The target is a beta-lactamase hydrolase-like protein phosphatase-like domain-containing protein from Croceibacterium.

Target sequence: MSKLVEVETGFAVSPQLEPGDLDQAAAQGYRLIVNNRPDDEESGQPDGASLADQAKRLGLDWVDIPVTHAGFSASQVERLTAALGQADGPVLAYCRSGTRSTMLWALAQARAGRHPAELQDRASAAGYDLAGLRPLLDQQYAAAAAR

Starting minibinder sequence: GKLEIVKGGALYQYENPDKLVIILQPSKKEDKWYVFNFKKDKESEEALDKVRELYNEIKEELKKNPEISAEEVKKRILEFIDYIIKNSSEYFID

Modelled complex:
Amino acid sequence: MSKLVEVETGFAVSPQLEPGDLDQAAAQGYRLIVNNRPDDEESGQPDGASLADQAKRLGLDWVDIPVTHAGFSASQVERLTAALGQADGPVLAYCRSGTRSTMLWALAQARAGRHPAELQDRASAAGYDLAGLRPLLDQQYAAAAAR
Amino acid sequence: GKLEIVKGGALYQYENPDKLVIILQPSKKEDKWYVFNFKKDKESEEALDKVRELYNEIKEELKKNPEISAEEVKKRILEFIDYIIKNSSEYFID
Repeated sequence: MSKLVEVETGFAVSPQLEPGDLDQAAAQGYRLIVNNRPDDEESGQPDGASLADQAKRLGLDWVDIPVTHAGFSASQVERLTAALGQADGPVLAYCRSGTRSTMLWALAQARAGRHPAELQDRASAAGYDLAGLRPLLDQQYAAAAAR
Repeated sequence: GKLEIVKGGALYQYENPDKLVIILQPSKKEDKWYVFNFKKDKESEEALDKVRELYNEIKEELKKNPEISAEEVKKRILEFIDYIIKNSSEYFID
């Protein structure tokens, strides 16, 4: 599947998925789809529930963690962390461009104790500039150290 | 940019040649951040100039008032968030 980008082994991001992309993700060995895109952001956007039904018919797990352009919550971070911990194989997350999916991944990983600089480097290698997110990554990382 | 913290609220502005990022937290008690990524181009120029103006005005307003309450800070930051969503959402990158 040419549109998805591996951020690291076991986690990839993508712009908006189409039905045919789900077939390809299943064929490539992905096990969980994370939908980070709220419905109705754009004319012609595939309905999330319809994609979820197709993914389930293909044997893929599906979780909805909608992230608006208005930002992130601790609940979203916690839900992604739980989903990653429960996945039985590679995970593919998507939003409009993959940016919000990559940001949420980085916040969840920083909260799990991974260093913000590493997370920024991995995101940058995948084509996603997280420099503007650094203070939030630092905050999540500091919270992990305090546990 | 520098992260500004006032009575538990937070404001942050980051900018490079391609984008403007505004990060706002109305209250530290809510573990939620508003993250606005704006594409910088000719079409967004005027709207982003206004966002930068409001960011600086609000930042200075909150920092100059040592008597300001956490609730007043939260309210002011939420008002800025509402402005951005209502008036600038067409310029979000993602």

All structures and binding effects described here are inferred by computation, not observed in experiments.

## Mutant 1

What happens with L3V, Y14E and D94E? The binder's Leu3 grazes target Pro135, Tyr14 rests on target Ala131 and Gly132, and Asp94 contacts target Arg96, Ser97, Thr99 and Arg100.

Result: Computed binding goes down sharply, and no reliable complex emerges. Replacing an aromatic ring with a charge may spoil packing, but the other mutations could share the blame.

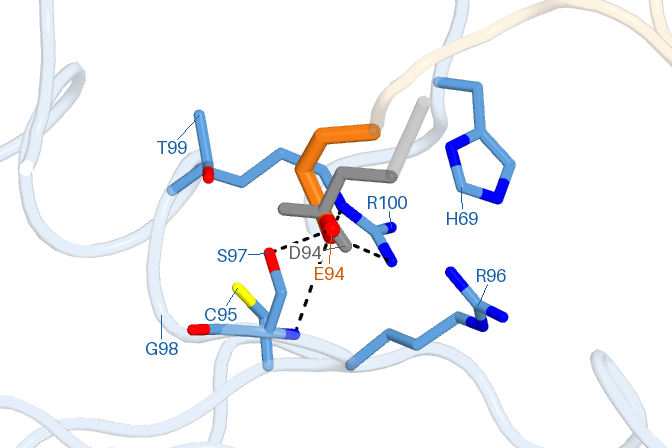
D94E near target Arg96, Ser97 and Arg100, with the old side chain gray, the new one orange and target residues blue. Only one of the repeated predictions is pictured each time, with dashes for its possible hydrogen bonds; only those that persist from model to model count as bonds in the text.

## Mutant 2

What about K32A and D94S? Binder Lys32 leans on target Ser73, while Asp94, in a loop, forms a salt bridge with target Arg100.

Result: This mutant is predicted to bind more weakly. Ala32 still touches Ser73. Ser94 hydrogen-bonds through its backbone to target Ser97 and Arg100, but cannot form the salt bridge, a possible reason for the decline.

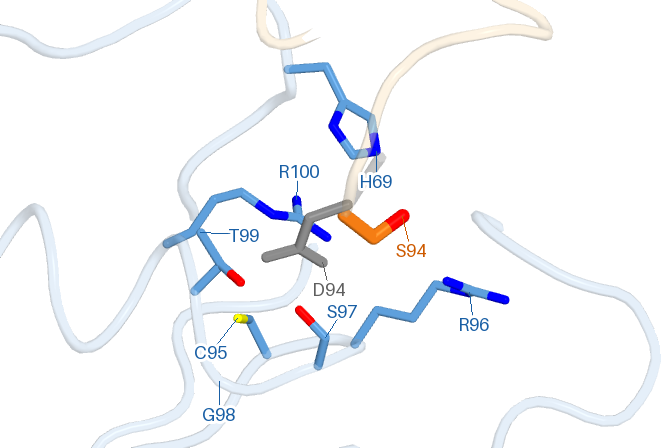
D94S beside target Arg96, Ser97 and Arg100.

## Mutant 3

How do Y12L and I23A fare? On neighboring binder strands, Tyr12 contacts target Pro135 and Ile23 contacts target Leu136.

Result: The pair is computed to be strongly unfavorable. Both contacts persist, and binder Asp31 gains a salt bridge to target Arg111, but binder Val21 leaves target Gly132. The smaller side chains may cover this target helix less snugly.

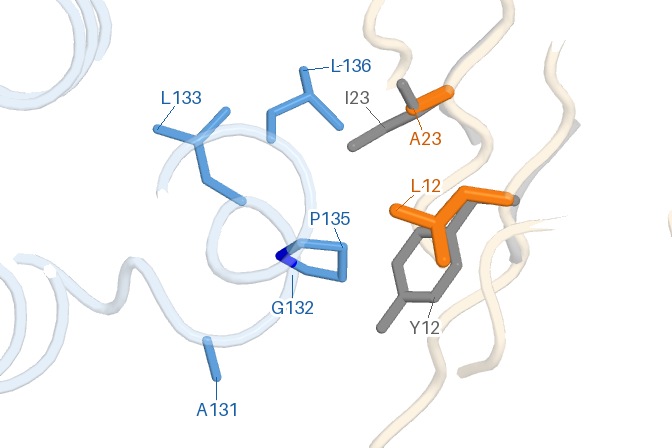
Y12L and I23A facing target Gly132, Pro135 and Leu136.

## Mutant 4

What follows from K19E, V35A and I85D? Binder Lys19 forms a salt bridge with target Asp129, Val35 lies against target Gly71 and Phe72, and helical Ile85 has no lasting target contact.

Result: Computed binding drops steeply. Glu19 sets a negative charge beside Asp129, and Ala35 keeps only Phe72. Repulsion and reduced hydrophobic packing are both plausible causes.

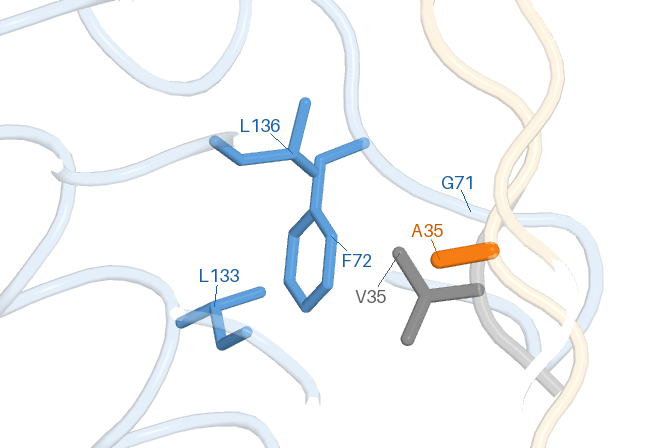
V35A near target Gly71, Phe72 and Leu133.

## Mutant 5

What do I5E and N37Q do? Both sit on binder strands, where Ile5 makes no consistent target contact and Asn37 just brushes target Met103.

Result: The mutant is predicted to bind more tightly and becomes the parent sequence for subsequent mutations. Glu5 remains unengaged, while Gln37 settles against Met103, perhaps thanks to its extra methylene. Binder Trp33 also gains packing with target Phe72, Ser73 and Ala74, although binder Asp94 loses its hydrogen bonds to target Ser97. Neither mutation can be credited alone.

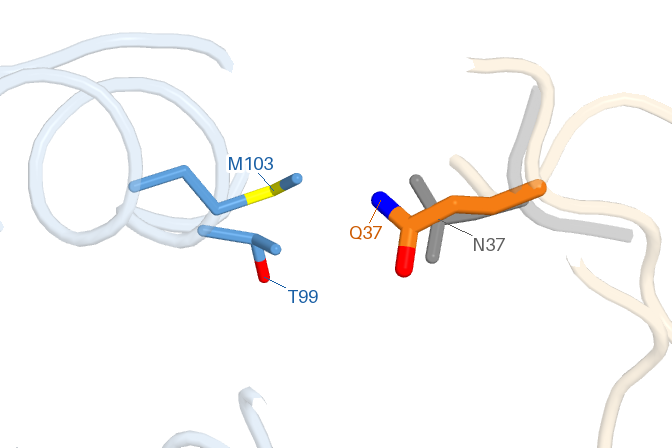
N37Q beside target Thr99 and Met103.

## Mutant 6

How does the parent sequence respond to Y14R, K32L and D94E? Tyr14 covers target Ala131 and Gly132, and Lys32 skims target Phe72 and Ser73. Asp94 now contacts target His69 and Arg96, close to the target's like-charged Glu41.

Result: The combination is predicted to be very harmful. Leu32 touches Ser73 and Glu94 forms salt bridges with target Arg96 and Arg100, but Arg14 loses Gly132. Binder Asn16 and Lys19 lose hydrogen bonds to target Asp129, and Gln37 leaves target Met103. These losses apparently outweigh the new charge pairs.

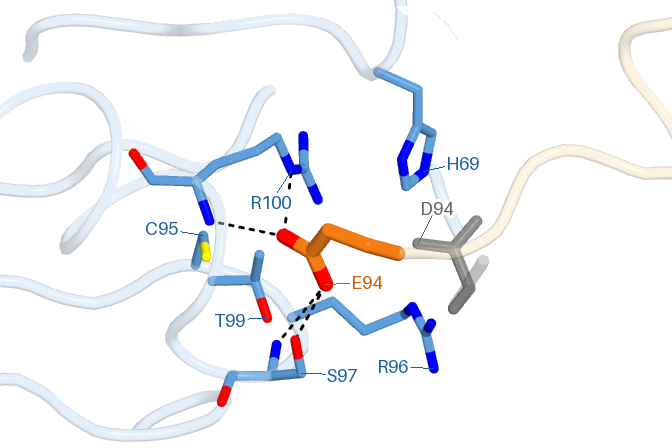
D94E among target His69, Arg96 and Arg100.

## Mutant 7

What would you expect from Y34H and V51I? Binder Tyr34, on the fourth strand, touches target Ala70, while Val51, in a helix, has no stable target partner.

Result: Computed binding is essentially unchanged, and the parent sequence stays. His34 hydrogen-bonds to the Ala70 backbone, possibly compensating for the lost packing. Ile51 adds no contact.

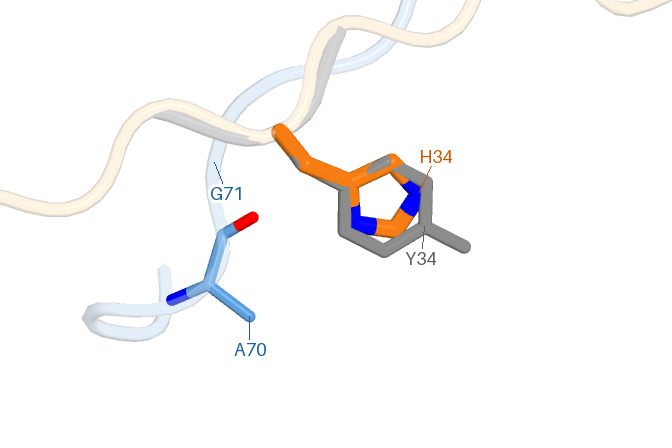
Y34H next to target Ala70 and Gly71.

## Mutant 8

Where do Y12S, D31E and F92Y lead? Binder Tyr12 meets target Pro135. In the binder's loops, Asp31 shares a backbone hydrogen bond with target Ala74, and Phe92 rests on target His69.

Result: Computed binding goes up, and all three mutations enter the parent sequence. Each position keeps its partner, and binder Leu3 gains contact with target Gln139. Glu31 adds a salt bridge to target Arg111, despite nearing the target's negative Glu78. Its longer reach may ease that pairing, though the mutations are not tested separately.

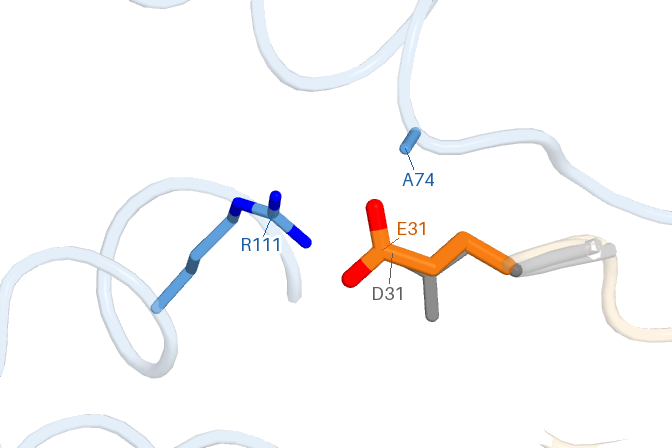
D31E with target Ala74 and Arg111.

## Mutant 9

What comes of E31L and Q37M? Binder Glu31 pairs with target Arg111, and Gln37 lies against target Met103.

Result: Together they are computed to be unfavorable. Met37 retains Met103, but Leu31 keeps only target Ala74, and binder Ser12 slips off target Pro135. The missing salt bridge is a likely contributor.

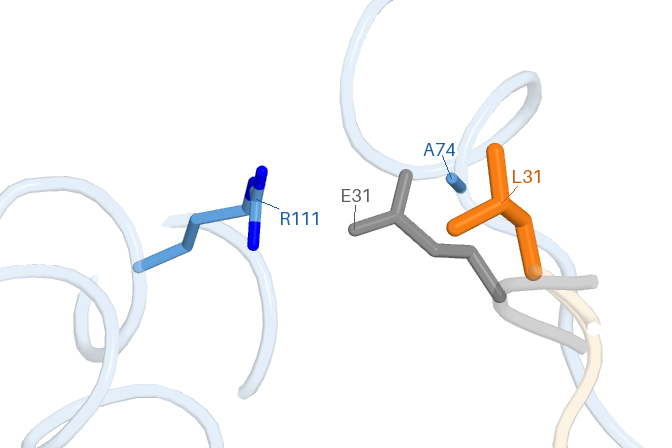
E31L near target Ala74 and Arg111.

## Mutant 10

How about E31Q and W33V? Binder Glu31 contacts target Ala74 and Arg111. Trp33, on the fourth strand, spans target Phe72, Ser73, Ala74, Leu136 and Gln140 and hydrogen-bonds to target Gln139.

Result: The mutant is predicted to bind far more weakly, with no dependable placement on the target. Valine probably cannot bridge the target's strand and helix as the broad indole ring does, and neutralizing position 31 may add to the cost.

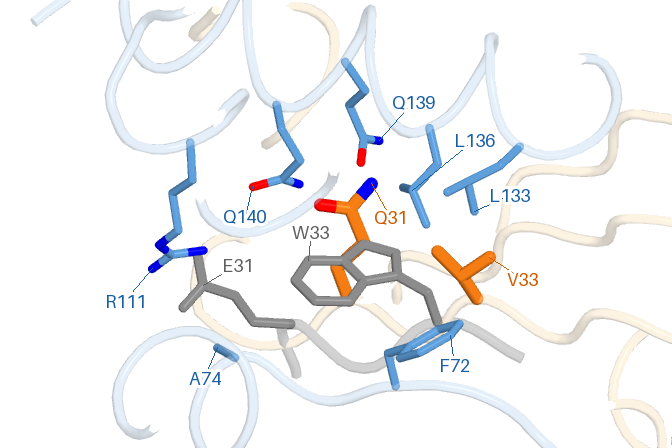
W33V and E31Q overlaid on the parent's pose, near target Phe72, Arg111, Leu136 and Gln139.

## Mutant 11

What is the effect of Y34M and I93H? Binder Tyr34 now only grazes target Ala70 and Gly71, and loop residue Ile93 lightly touches target His69.

Result: Computed binding goes down. Met34 and His93 remain marginal contacts, while binder Phe36 loses target Ala70 and binder Ile23 gains target Leu133. These shifts do not clearly explain the decline.

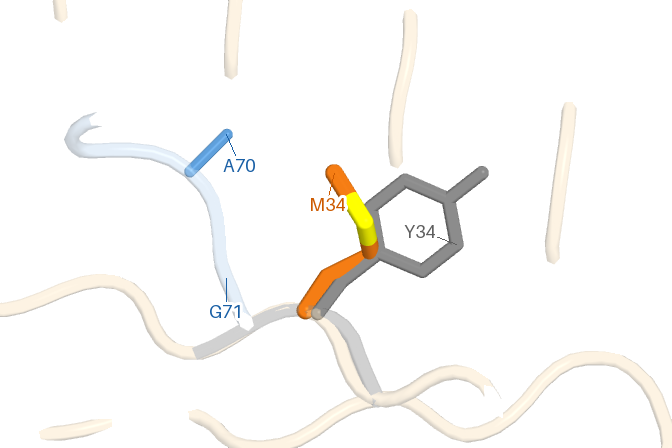
Y34M beside target Ala70 and Gly71.

## Mutant 12

What happens with Q13L, Q25K and Y34H? On the binder's strands, Gln13 has no persistent target contact, Gln25 hydrogen-bonds to target Gln139, and Tyr34 skims target Ala70 and Gly71.

Result: This set is predicted to be highly harmful. Leu13 stays unengaged, Lys25 touches Gln139 without the hydrogen bond, and His34 again bonds to the Ala70 backbone. Binder Ser12 loses target Pro135. Since Y34H appears harmless in mutant 7, suspicion falls on Q25K or Q13L.

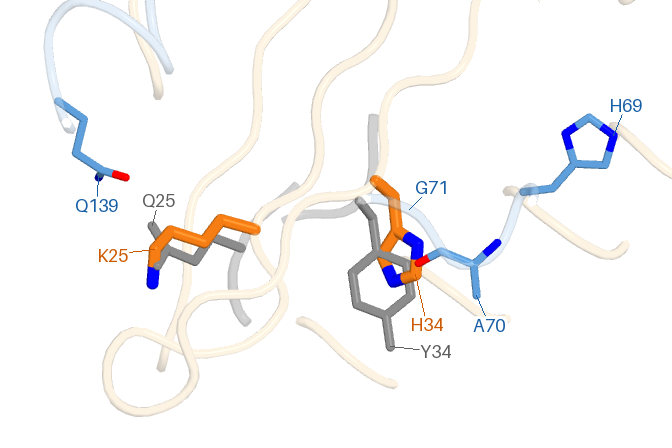
Y34H and Q25K with target Ala70, Gly71 and Gln139.

## Mutant 13

How do I23S, V35S and F36Q turn out? Binder Ile23 brushes target Gly132, Leu133 and Leu136. Val35 nestles against target Phe72 and Leu133, and its backbone bonds to target Ala70, which Phe36 also touches.

Result: Computed binding falls heavily, leaving no convincing bound arrangement. Polar side chains probably suit this hydrophobic patch poorly, since burying them means giving up hydrogen bonds to water.

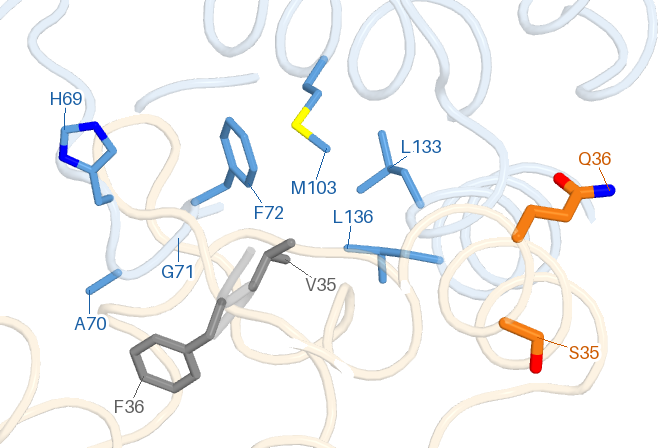
V35S and F36Q overlaid on the parent's pose, near target Ala70, Phe72 and Leu133.

## Mutant 14

What do K19N, E31N and Y92F bring? Binder Lys19 and Glu31 form salt bridges with target Asp129 and Arg111 respectively, and Tyr92 leans on target His69.

Result: This mutant is predicted to bind more weakly. Phe92 keeps His69 and Asn31 holds target Ala74, but Asn19 disengages. Losing both salt bridges is a reasonable explanation.

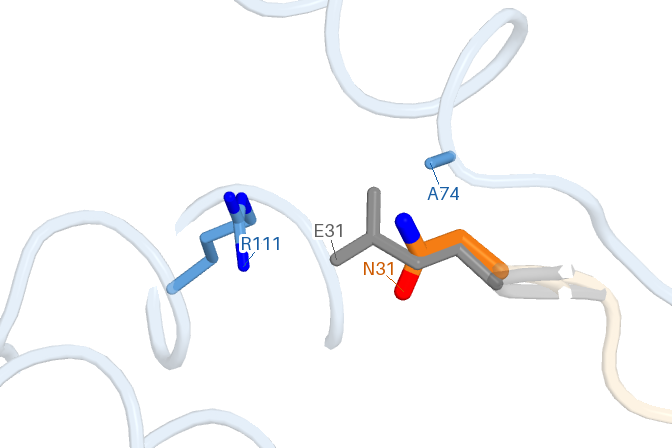
E31N beside target Ala74 and Arg111.

## Mutant 15

What about S12Y, E31D and E90G? Binder Ser12 touches target Pro135, Glu31 reaches target Arg111, and loop residue Glu90 has no regular target partner.

Result: The combination is computed to be unfavorable. Tyr12 keeps Pro135 and Asp31 keeps target Ala74, but the salt bridge disappears, and binder Asp94 approaches target Glu41. Aspartate does reach Arg111 in mutants 3 and 6, so glutamate may simply pair more readily.

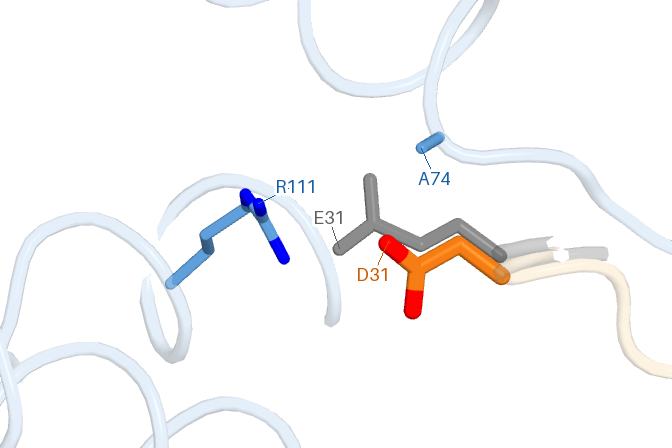
E31D with target Ala74 and Arg111.

## What the predictions favor

The best design is mutant 8, carrying I5E, Y12S, D31E, N37Q and F92Y. It is predicted to bind far more tightly than the starting design, with a confidently modelled interface.

Final sequence: GKLEEVKGGALSQYENPDKLVIILQPSKKEEKWYVFQFKKDKESEEALDKVRELYNEIKEELKKNPEISAEEVKKRILEFIDYIIKNSSEYYID

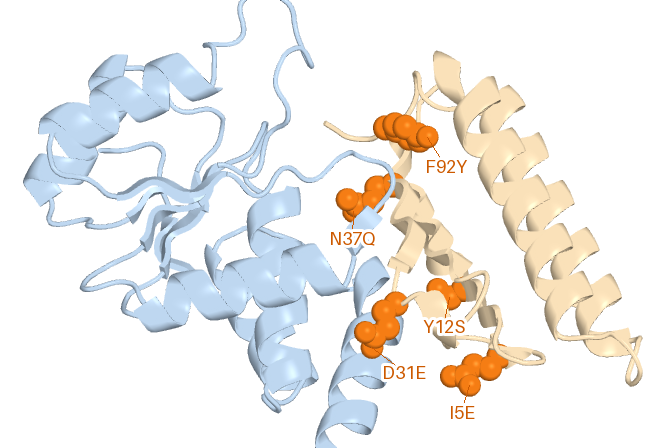
The final complex, with the target pale blue, the binder pale orange and side chains that differ from the start as orange spheres.

The predictions favor a binder strand that pairs with the target backbone at Ala70 and Phe72 and presents hydrophobic side chains: a large aromatic at Trp33, supported by Val35 and Phe36. Binder Tyr14, Val21 and Ile23 face the target helix around Gly132, while position 12 can be small.

Around this core, they favor complementary polar residues: positive Lys19 and hydrogen-bonding Asn16 for target Asp129, negative Glu31 for target Arg111, and Gln25 for target Gln139. Binder Gln37 offers the length to reach target Met103, an aromatic at 92 meets target His69, and Asp94 sits by target Arg96.

Because every mutant combines changes, these preferences remain inferences. The predictions argue against shrinking the hydrophobic core or making it polar, placing a charge at binder position 14, and giving up the salt bridges at binder positions 19 and 31.